Designing a nanobody against the AbiEi antitoxin C-terminal domain-containing protein of Bacteroides cellulosilyticus

Target sequence: MEDSISGKIRRRITKGRLGKIYFAKDFTDFGNDELINKALFRLEQNKVLVRLSHGIYLYPVIDKQLGLLYPAPDKIAKAIAKRDNARIIPTGSHAMNLLGLSTQVPMNVVYLTDGSPRKVNIGKRKILFKKTSPRNFEYKGKVIPLVVSALKEIGKENVSPDQMKQLEQILSQSEEKKILLNDANHAPAWIKKTILPLINKL

Starting nanobody, numbered sequentially rather than by an antibody scheme: QVQLVESGGGLVQSGDSLRLSCTASGRSFIFMIMGWYRQAPGKRRELVADIALSGSANYADSVKGRFTISRDNTKDTVYLQMNSLKPEDTAVYYCNAWDFLSGKEYWGKGTQVTVSS

In silico complex, binder last:
Amino acid sequence: MEDSISGKIRRRITKGRLGKIYFAKDFTDFGNDELINKALFRLEQNKVLVRLSHGIYLYPVIDKQLGLLYPAPDKIAKAIAKRDNARIIPTGSHAMNLLGLSTQVPMNVVYLTDGSPRKVNIGKRKILFKKTSPRNFEYKGKVIPLVVSALKEIGKENVSPDQMKQLEQILSQSEEKKILLNDANHAPAWIKKTILPLINKL
Amino acid sequence: QVQLVESGGGLVQSGDSLRLSCTASGRSFIFMIMGWYRQAPGKRRELVADIALSGSANYADSVKGRFTISRDNTKDTVYLQMNSLKPEDTAVYYCNAWDFLSGKEYWGKGTQVTVSS
């Protein structure tokens, strides 16, 4: 067995699943923060890990022709949120894109969080975590808060007939009607007026 | 539960084209990040391509320019168009779905693609 903390960290990481996200606190059983951070820095320097942000490392999928493949932004964001014991909601143009309400793919993928604000690089794109009011996490389901975020980005007077049709399809296929009704009551008044007729048809 | 059913595999000659399809059922396809993986005998399963809800696609370098992933949310179907096939593309191809609502991952049973020289 390897005698060093850096050797133990390397062994755990290289035996792990490709594409896994690591934090320094994943290795507190091996030693103090300084030694763990040094070992992670060395693994990044040796191309075993890719640094996504301060203290956040990817064990990458590496294509045969030296291509680096990042996990999808939503997968990275969920992994980070889980480790932060934080909740996240996609917002802005990202929320619109996820729901099929826009064809534009945003360069910055933005989430509201009740955890720490963060910026994470994923190749040419970025994940941004923006701290927000606890009110944004008062929903029981996951669909209505996403719809609320998208509709806020679209604007009260700018919801097109095609977007209304897409919203109807989303709501019909997503969660139980009881959950949708409960969450619609927490939405801003104009959003509730927009989506409640669609939910009632279900 | 999401069920994934692949089709379109087969035996072809080098230089030929094939189109794989994967249809999802059970839960809404519109919340899924869809992908194709492949596994050759004695090798690890590797990502070939994935596609976000938005249609944003990502490809392994070995297939860029030859393969195209696409999705049709109205049919709950993802496609992999494979052109200029080579013997090294021989593998079992698996459909994969990752549900961004639950974080759960689903796999199809796979479809064999064999490319003879």

All structures and binding outcomes here are computed predictions, not measurements.

1. The first step puts arginine in place of the binder's Leu101, in CDR3. The leucine rests against target Lys142 and makes backbone hydrogen bonds to target Lys78 and Lys142. The model says the substitution greatly weakens the interface, so the starting design remains the parent, the design on which the next step builds. The variant cannot be placed reliably, but a positive charge beside two lysines is a plausible liability.

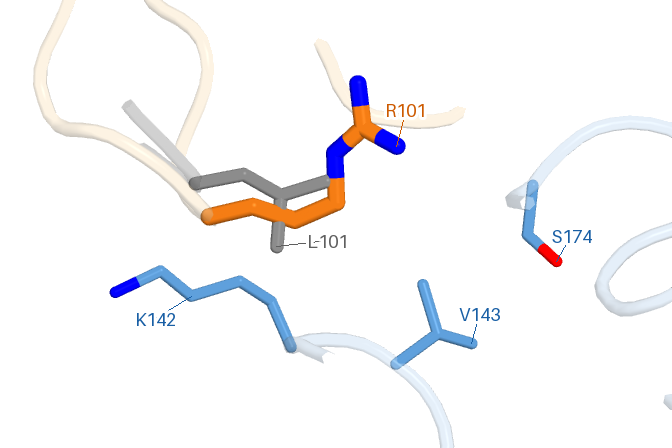
Arginine in place of Leu101 near target Lys142, Val143 and Ser174, with the old side chain gray, the new one orange and target residues blue. Only one of the repeated predictions is pictured each time, with dashes for its possible hydrogen bonds; some don't hold up in repeat predictions, and the text doesn't count them.

2. Next comes lysine in place of Ser54, a CDR2 residue lying against target Asn97. With lysine present, predicted binding appears diminished, and the parent stays. No dependable pose emerges, so we can only infer that a long, charged side chain suits this spot poorly.

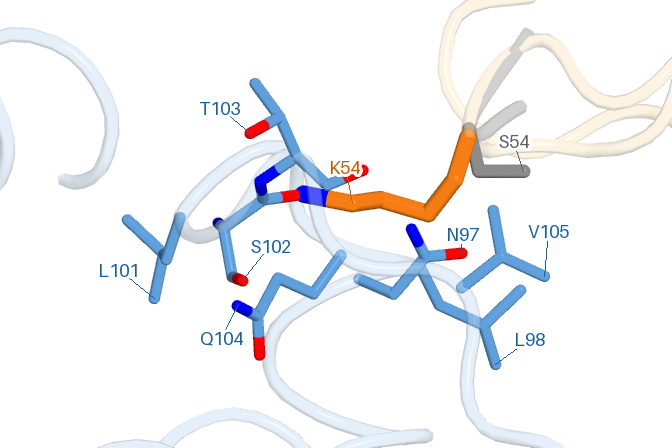
Lysine in place of Ser54, laid onto the parent's pose near target Asn97, Leu98 and Val105.

3. This step combines aspartate in place of Ser28 and glutamine in place of Ile30, both in CDR1, with tyrosine in place of Ser56 in CDR2. The serines graze target Gln173 and Val105 respectively, while Ile30 leans on target Ile170. Modelled binding seems far weaker than for the parent, which is kept. The pose is uncertain. Losing a hydrophobic contact at position 30 could matter, but no substitution can be singled out.

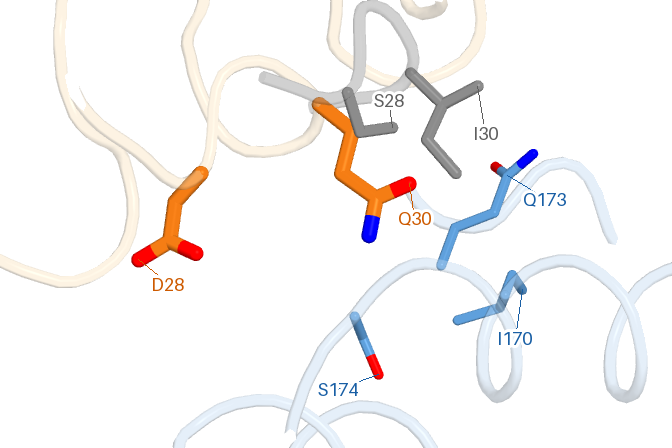
Glutamine in place of Ile30 and aspartate in place of Ser28, with target Ile170, Gln173 and Ser174.

4. Now take alanine in place of Ser28, proline in place of Ile30 and leucine in place of Trp98. The first two positions face target Gln173 and Ile170, and the CDR3 tryptophan covers target Asp74, Lys75 and Lys78. Per the model, the set probably lowers affinity sharply, and it is dropped. There is no trustworthy pose to inspect. Proline may distort CDR1, or leucine may be a poor substitute for a broad ring.

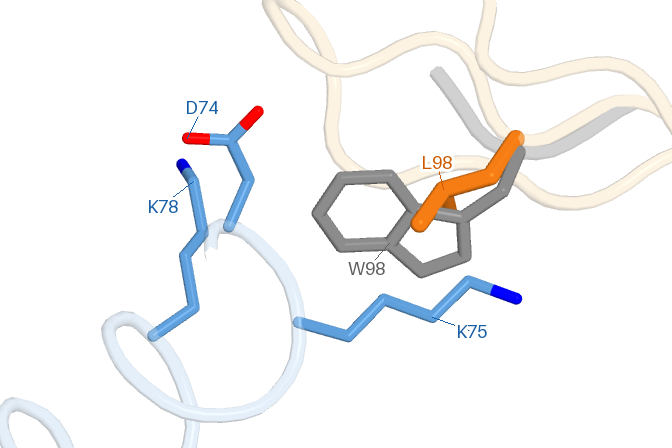
Leucine in place of Trp98, laid onto the parent's pose beside target Asp74, Lys75 and Lys78.

5. Consider valine in place of Ala52, a CDR2 residue with no consistent target contact. The substitution is predicted to enhance affinity, and the variant becomes the parent. Valine only brushes target Asn97 and Leu98. Elsewhere, binder Ile33 now meets target Asp74, binder Tyr37 hydrogen-bonds to target Lys75, and binder Leu47 reaches target Leu69. The benefit may therefore be indirect, with a little extra bulk changing how the nanobody sits.

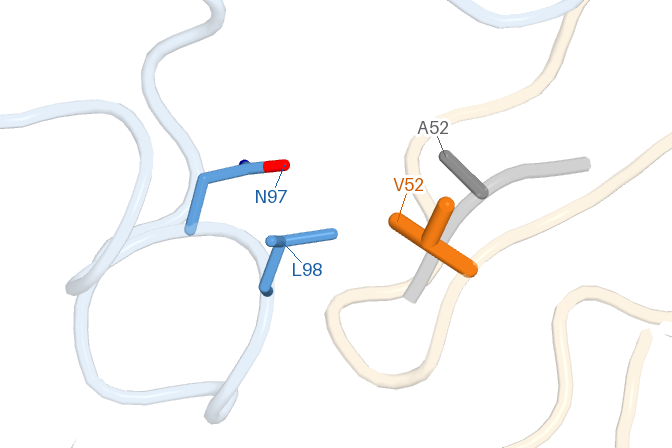
Valine in place of Ala52, with target Asn97 and Leu98.

6. This step puts leucine in place of both Ile30 and Ile33 in CDR1, and tyrosine in place of Ser56. Ile30 contacts target Ile170 and Gln173, Ile33 contacts target Asp74, and Ser56 hydrogen-bonds to target Asn97. The variant is expected to bind much less tightly than the parent and is set aside. Its placement is unresolved. The isoleucines' shape may matter, or tyrosine, also present in step 3, may be too large.

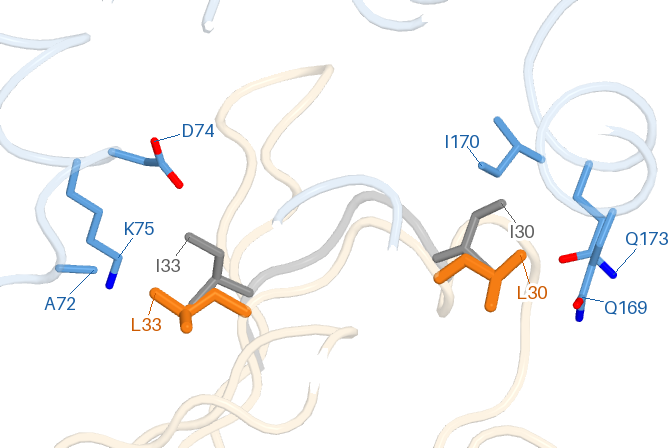
Leucine in place of Ile30 and Ile33, with target residues including Ala72, Asp74, Ile170 and Gln173.

7. Here we have glutamine in place of Asn58 in CDR2, with phenylalanine in place of Trp98 and threonine in place of Ser102 in CDR3. Asn58 skims target Leu69 and Tyr70, Trp98 covers target Asp74, Lys75 and Lys78, and Ser102 just reaches target Lys142. The model says the trio strengthens the interface, so all three carry forward. Phe98 keeps the tryptophan's partners, Gln58 settles against target Leu69, and Thr102 against target Lys142. Together, these firmer contacts may outweigh the loss of binder Leu101's backbone hydrogen bond to that lysine.

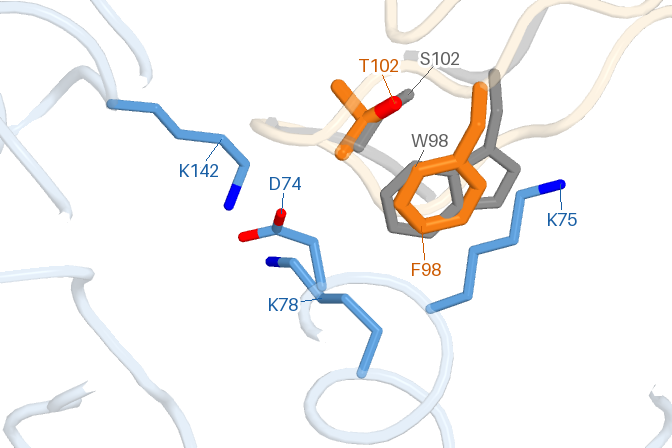
Phenylalanine in place of Trp98 and threonine in place of Ser102, with target Asp74, Lys75, Lys78 and Lys142.

8. Next are leucine in place of Val52, threonine in place of Ser56 and asparagine in place of Asp99. Val52 grazes target Asn97, Ser56 lightly meets target Asn97, Thr103 and Val105, and Asp99 in CDR3 has no stable target partner. With these substitutions, computed binding appears enhanced, giving a new parent. Thr56 sits against target Val105, while contacts at binder positions 52 and 99 are unchanged. Threonine's added methyl group would suit a valine neighbour, though its contribution is not isolated.

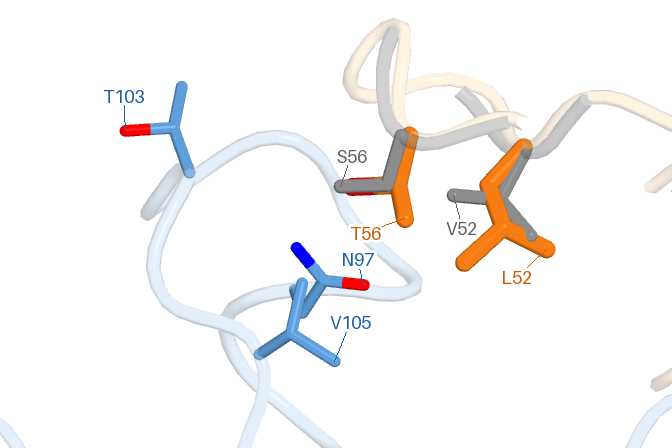
Threonine in place of Ser56 and leucine in place of Val52, with target Asn97, Thr103 and Val105.

9. Arginine in place of Leu101 returns on this parent, where the leucine touches target Lys142 and its backbone bonds to target Lys78. Predicted binding seems far weaker than for the parent, so leucine stays. Arginine keeps both contacts and adds a salt bridge to target Glu175, but binder Thr102 loses its hold on target Lys142. As in step 1, positive charge near the lysines may be costly, and a new salt bridge need not repay that cost.

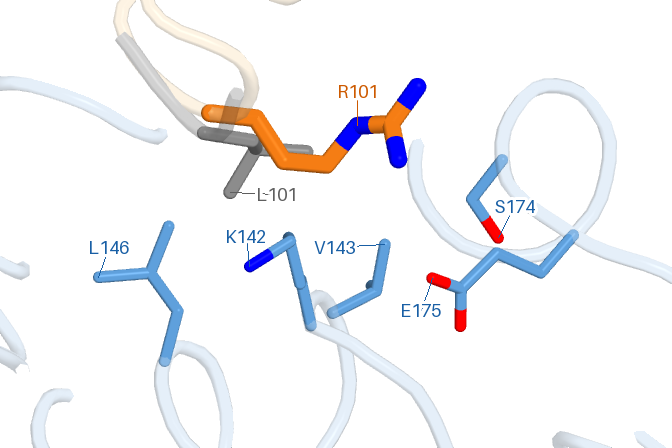
Arginine in place of Leu101, with target residues including Lys142, Leu146 and Glu175.

10. This step puts phenylalanine in place of Leu53 and arginine in place of Tyr59, both in CDR2, and leucine in place of Phe98. Leu53 lies against target Leu99 and Gly100, Tyr59 brushes target Leu69, and Phe98 spans target Asp74, Lys75 and Lys78. Per the model, affinity probably falls steeply, and the parent stands. Arg59 engages target Tyr70 through Ala72, but Phe53 only skims target Leu98 and Gln166, and binder Leu98 retains just target Lys75. The three outlying contacts gained in step 5 vanish, and binder Glu46 nears the like-charged target Asp63, suggesting an unfavorable shift in pose.

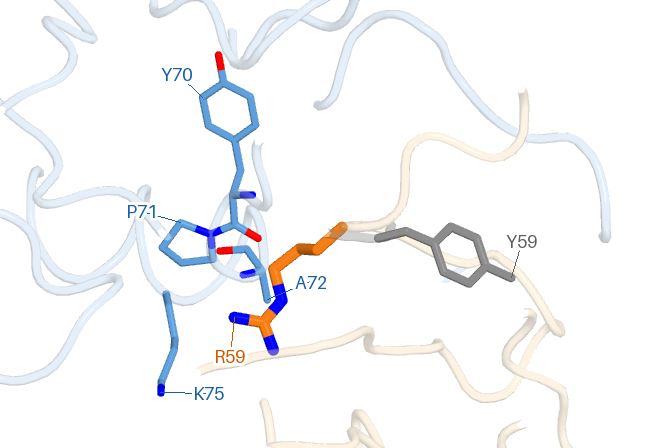
Arginine in place of binder Tyr59, with the parent laid onto the new pose near target Tyr70, Pro71, Ala72 and Lys75.

11. Now take lysine in place of Ile33, methionine in place of Leu52 and serine in place of Thr56. Ile33 rests on target Ala72 and Asp74, Leu52 grazes target Asn97, and Thr56 contacts target Val105. The substitutions are predicted to reduce affinity greatly, and none is kept. Ser56 bonds to the backbone of target Thr103, but Lys33 and Met52 make only glancing contacts. Binder Tyr37 and Asn96 lose their hydrogen bonds to target Lys75, and binder Leu47 leaves target Leu69. These scattered losses probably outweigh the new bond.

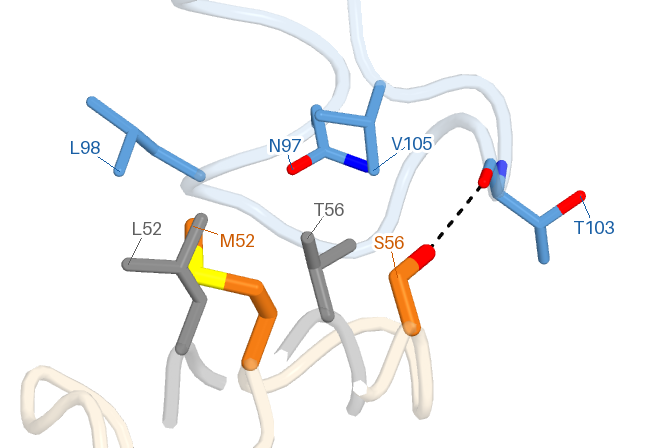
Serine in place of Thr56 and methionine in place of Leu52, with target Asn97, Leu98, Thr103 and Val105.

12. Consider leucine in place of Phe100, whose ring in CDR3 contacts target Asp74, Leu98 and Leu146. The variant is expected to bind less tightly than the parent, so phenylalanine remains. Leucine keeps the first two partners but misses target Leu146, apparently lacking the ring's reach. A new contact between binder Leu52 and target Leu98 does not compensate.

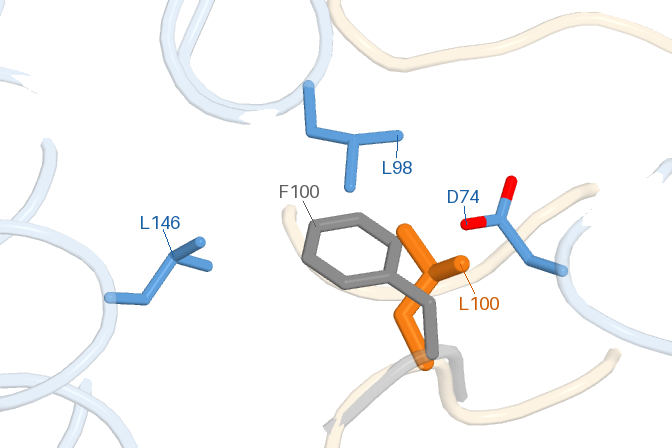
Leucine in place of Phe100, with target Asp74, Leu98 and Leu146.

13. Next is threonine in place of Ser54, which hydrogen-bonds to target Asn97. The model says the interface stays about as strong, and the parent is retained. Threonine trades that bond for contact with target Gly100, seemingly an even exchange. Alongside step 2, this suggests that the position suits small polar residues.

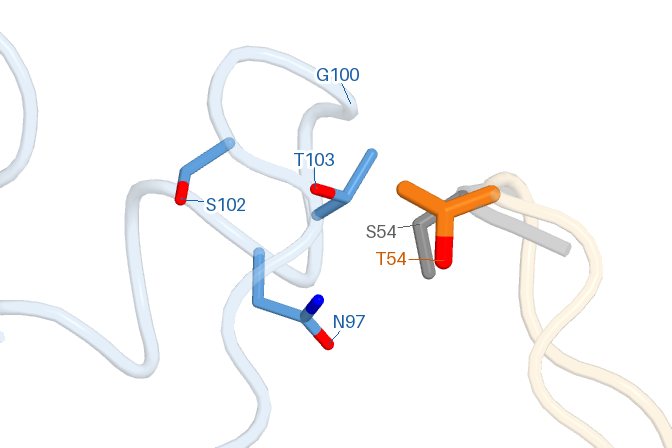
Threonine in place of Ser54, with target Asn97, Gly100, Ser102 and Thr103.

14. This step puts asparagine in place of Asp50, a CDR2 residue in faint contact with target Ala72. With asparagine present, predicted binding appears essentially unaffected, and the parent stays. The faint contact persists, while binder Asn96 loses its hydrogen bond to target Lys75 and binder Glu105 its salt bridge to target Arg17. The contacts do not explain why these losses cost so little.

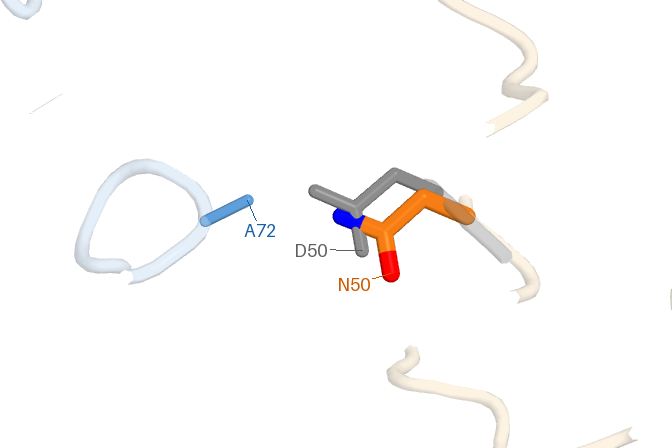
Asparagine in place of Asp50, with target Ala72.

15. Now comes glycine in place of binder Tyr59, which brushes target Leu69. Modelled binding strength seems level with the parent, which is kept. Glycine makes a similarly marginal contact, so the ring probably contributes little.

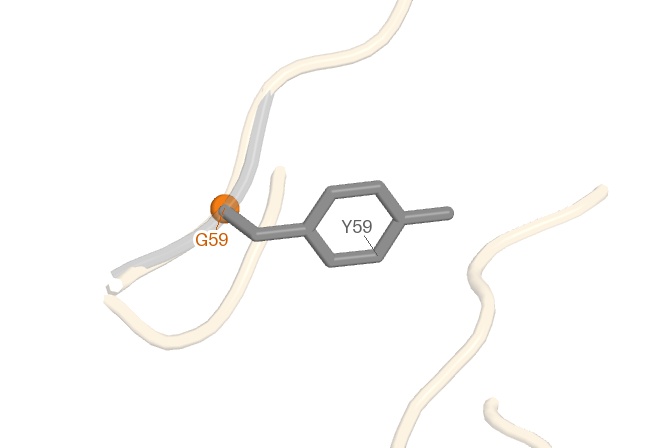
Glycine in place of binder Tyr59, with no target residue near enough to draw.

16. Consider tyrosine in place of Thr102, which lies against target Lys142. Per the model, this probably boosts affinity, and it is carried forward. Tyrosine keeps the lysine contact and also touches and hydrogen-bonds to target Glu176, while Arg44 in the binder's framework gains contact with target Tyr59. The ring likely supports the lysine while carrying its hydroxyl farther than threonine can.

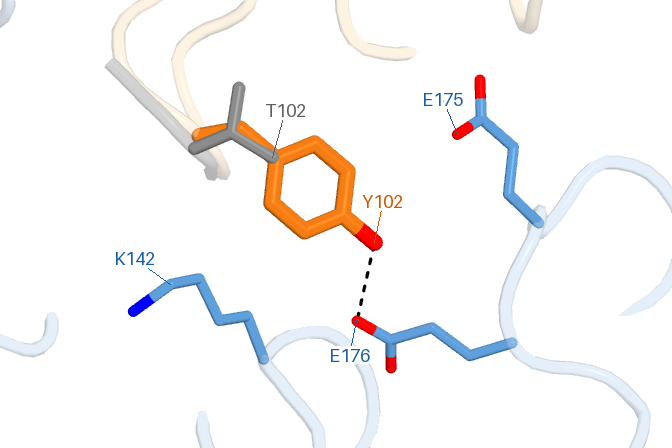
Tyrosine in place of Thr102, with target Lys142, Glu175 and Glu176.

The step 16 variant is the best overall, with a confidently modelled interface and far better predicted binding than the start. Its substituted residues are Leu52, Thr56, Gln58, Phe98, Asn99 and Tyr102.

Final sequence: QVQLVESGGGLVQSGDSLRLSCTASGRSFIFMIMGWYRQAPGKRRELVADILLSGTAQYADSVKGRFTISRDNTKDTVYLQMNSLKPEDTAVYYCNAFNFLYGKEYWGKGTQVTVSS

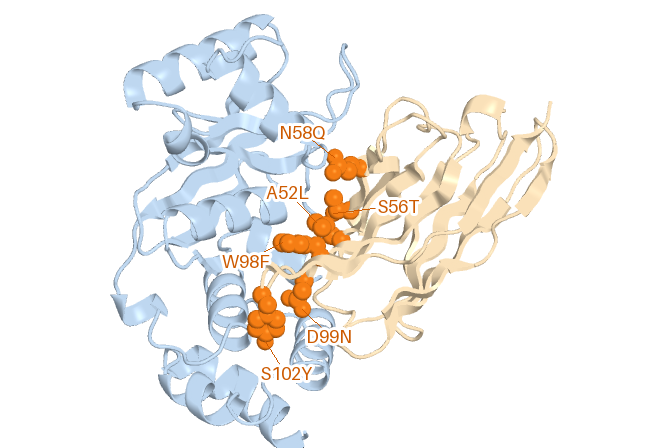
The whole final complex, with the target pale blue, the binder pale orange and side chains that differ from the start as orange spheres.

Against this target, the predictions favor an aromatic, hydrophobic CDR3: a ring at 98 across target Asp74, Lys75 and Lys78, phenylalanine at 100 reaching target Leu146, leucine at 101 beside target Lys142, and tyrosine at 102 reaching target Glu176. In CDR2 they favor valine or leucine at 52 and a small polar residue at 54. Support for binder Ile30, Ile33, Leu53, Thr56 and Gln58 comes only from grouped substitutions. The framework contacts of binder Tyr37 and Leu47 also look worth preserving, while positions 50 and 59 each tolerate the one substitution tried alone.

The predictions disfavor arginine at binder position 101, lysine at 54 and leucine at 100. Tyrosine at 56 and leucine at 98 deserve caution too, though each appears only alongside other substitutions.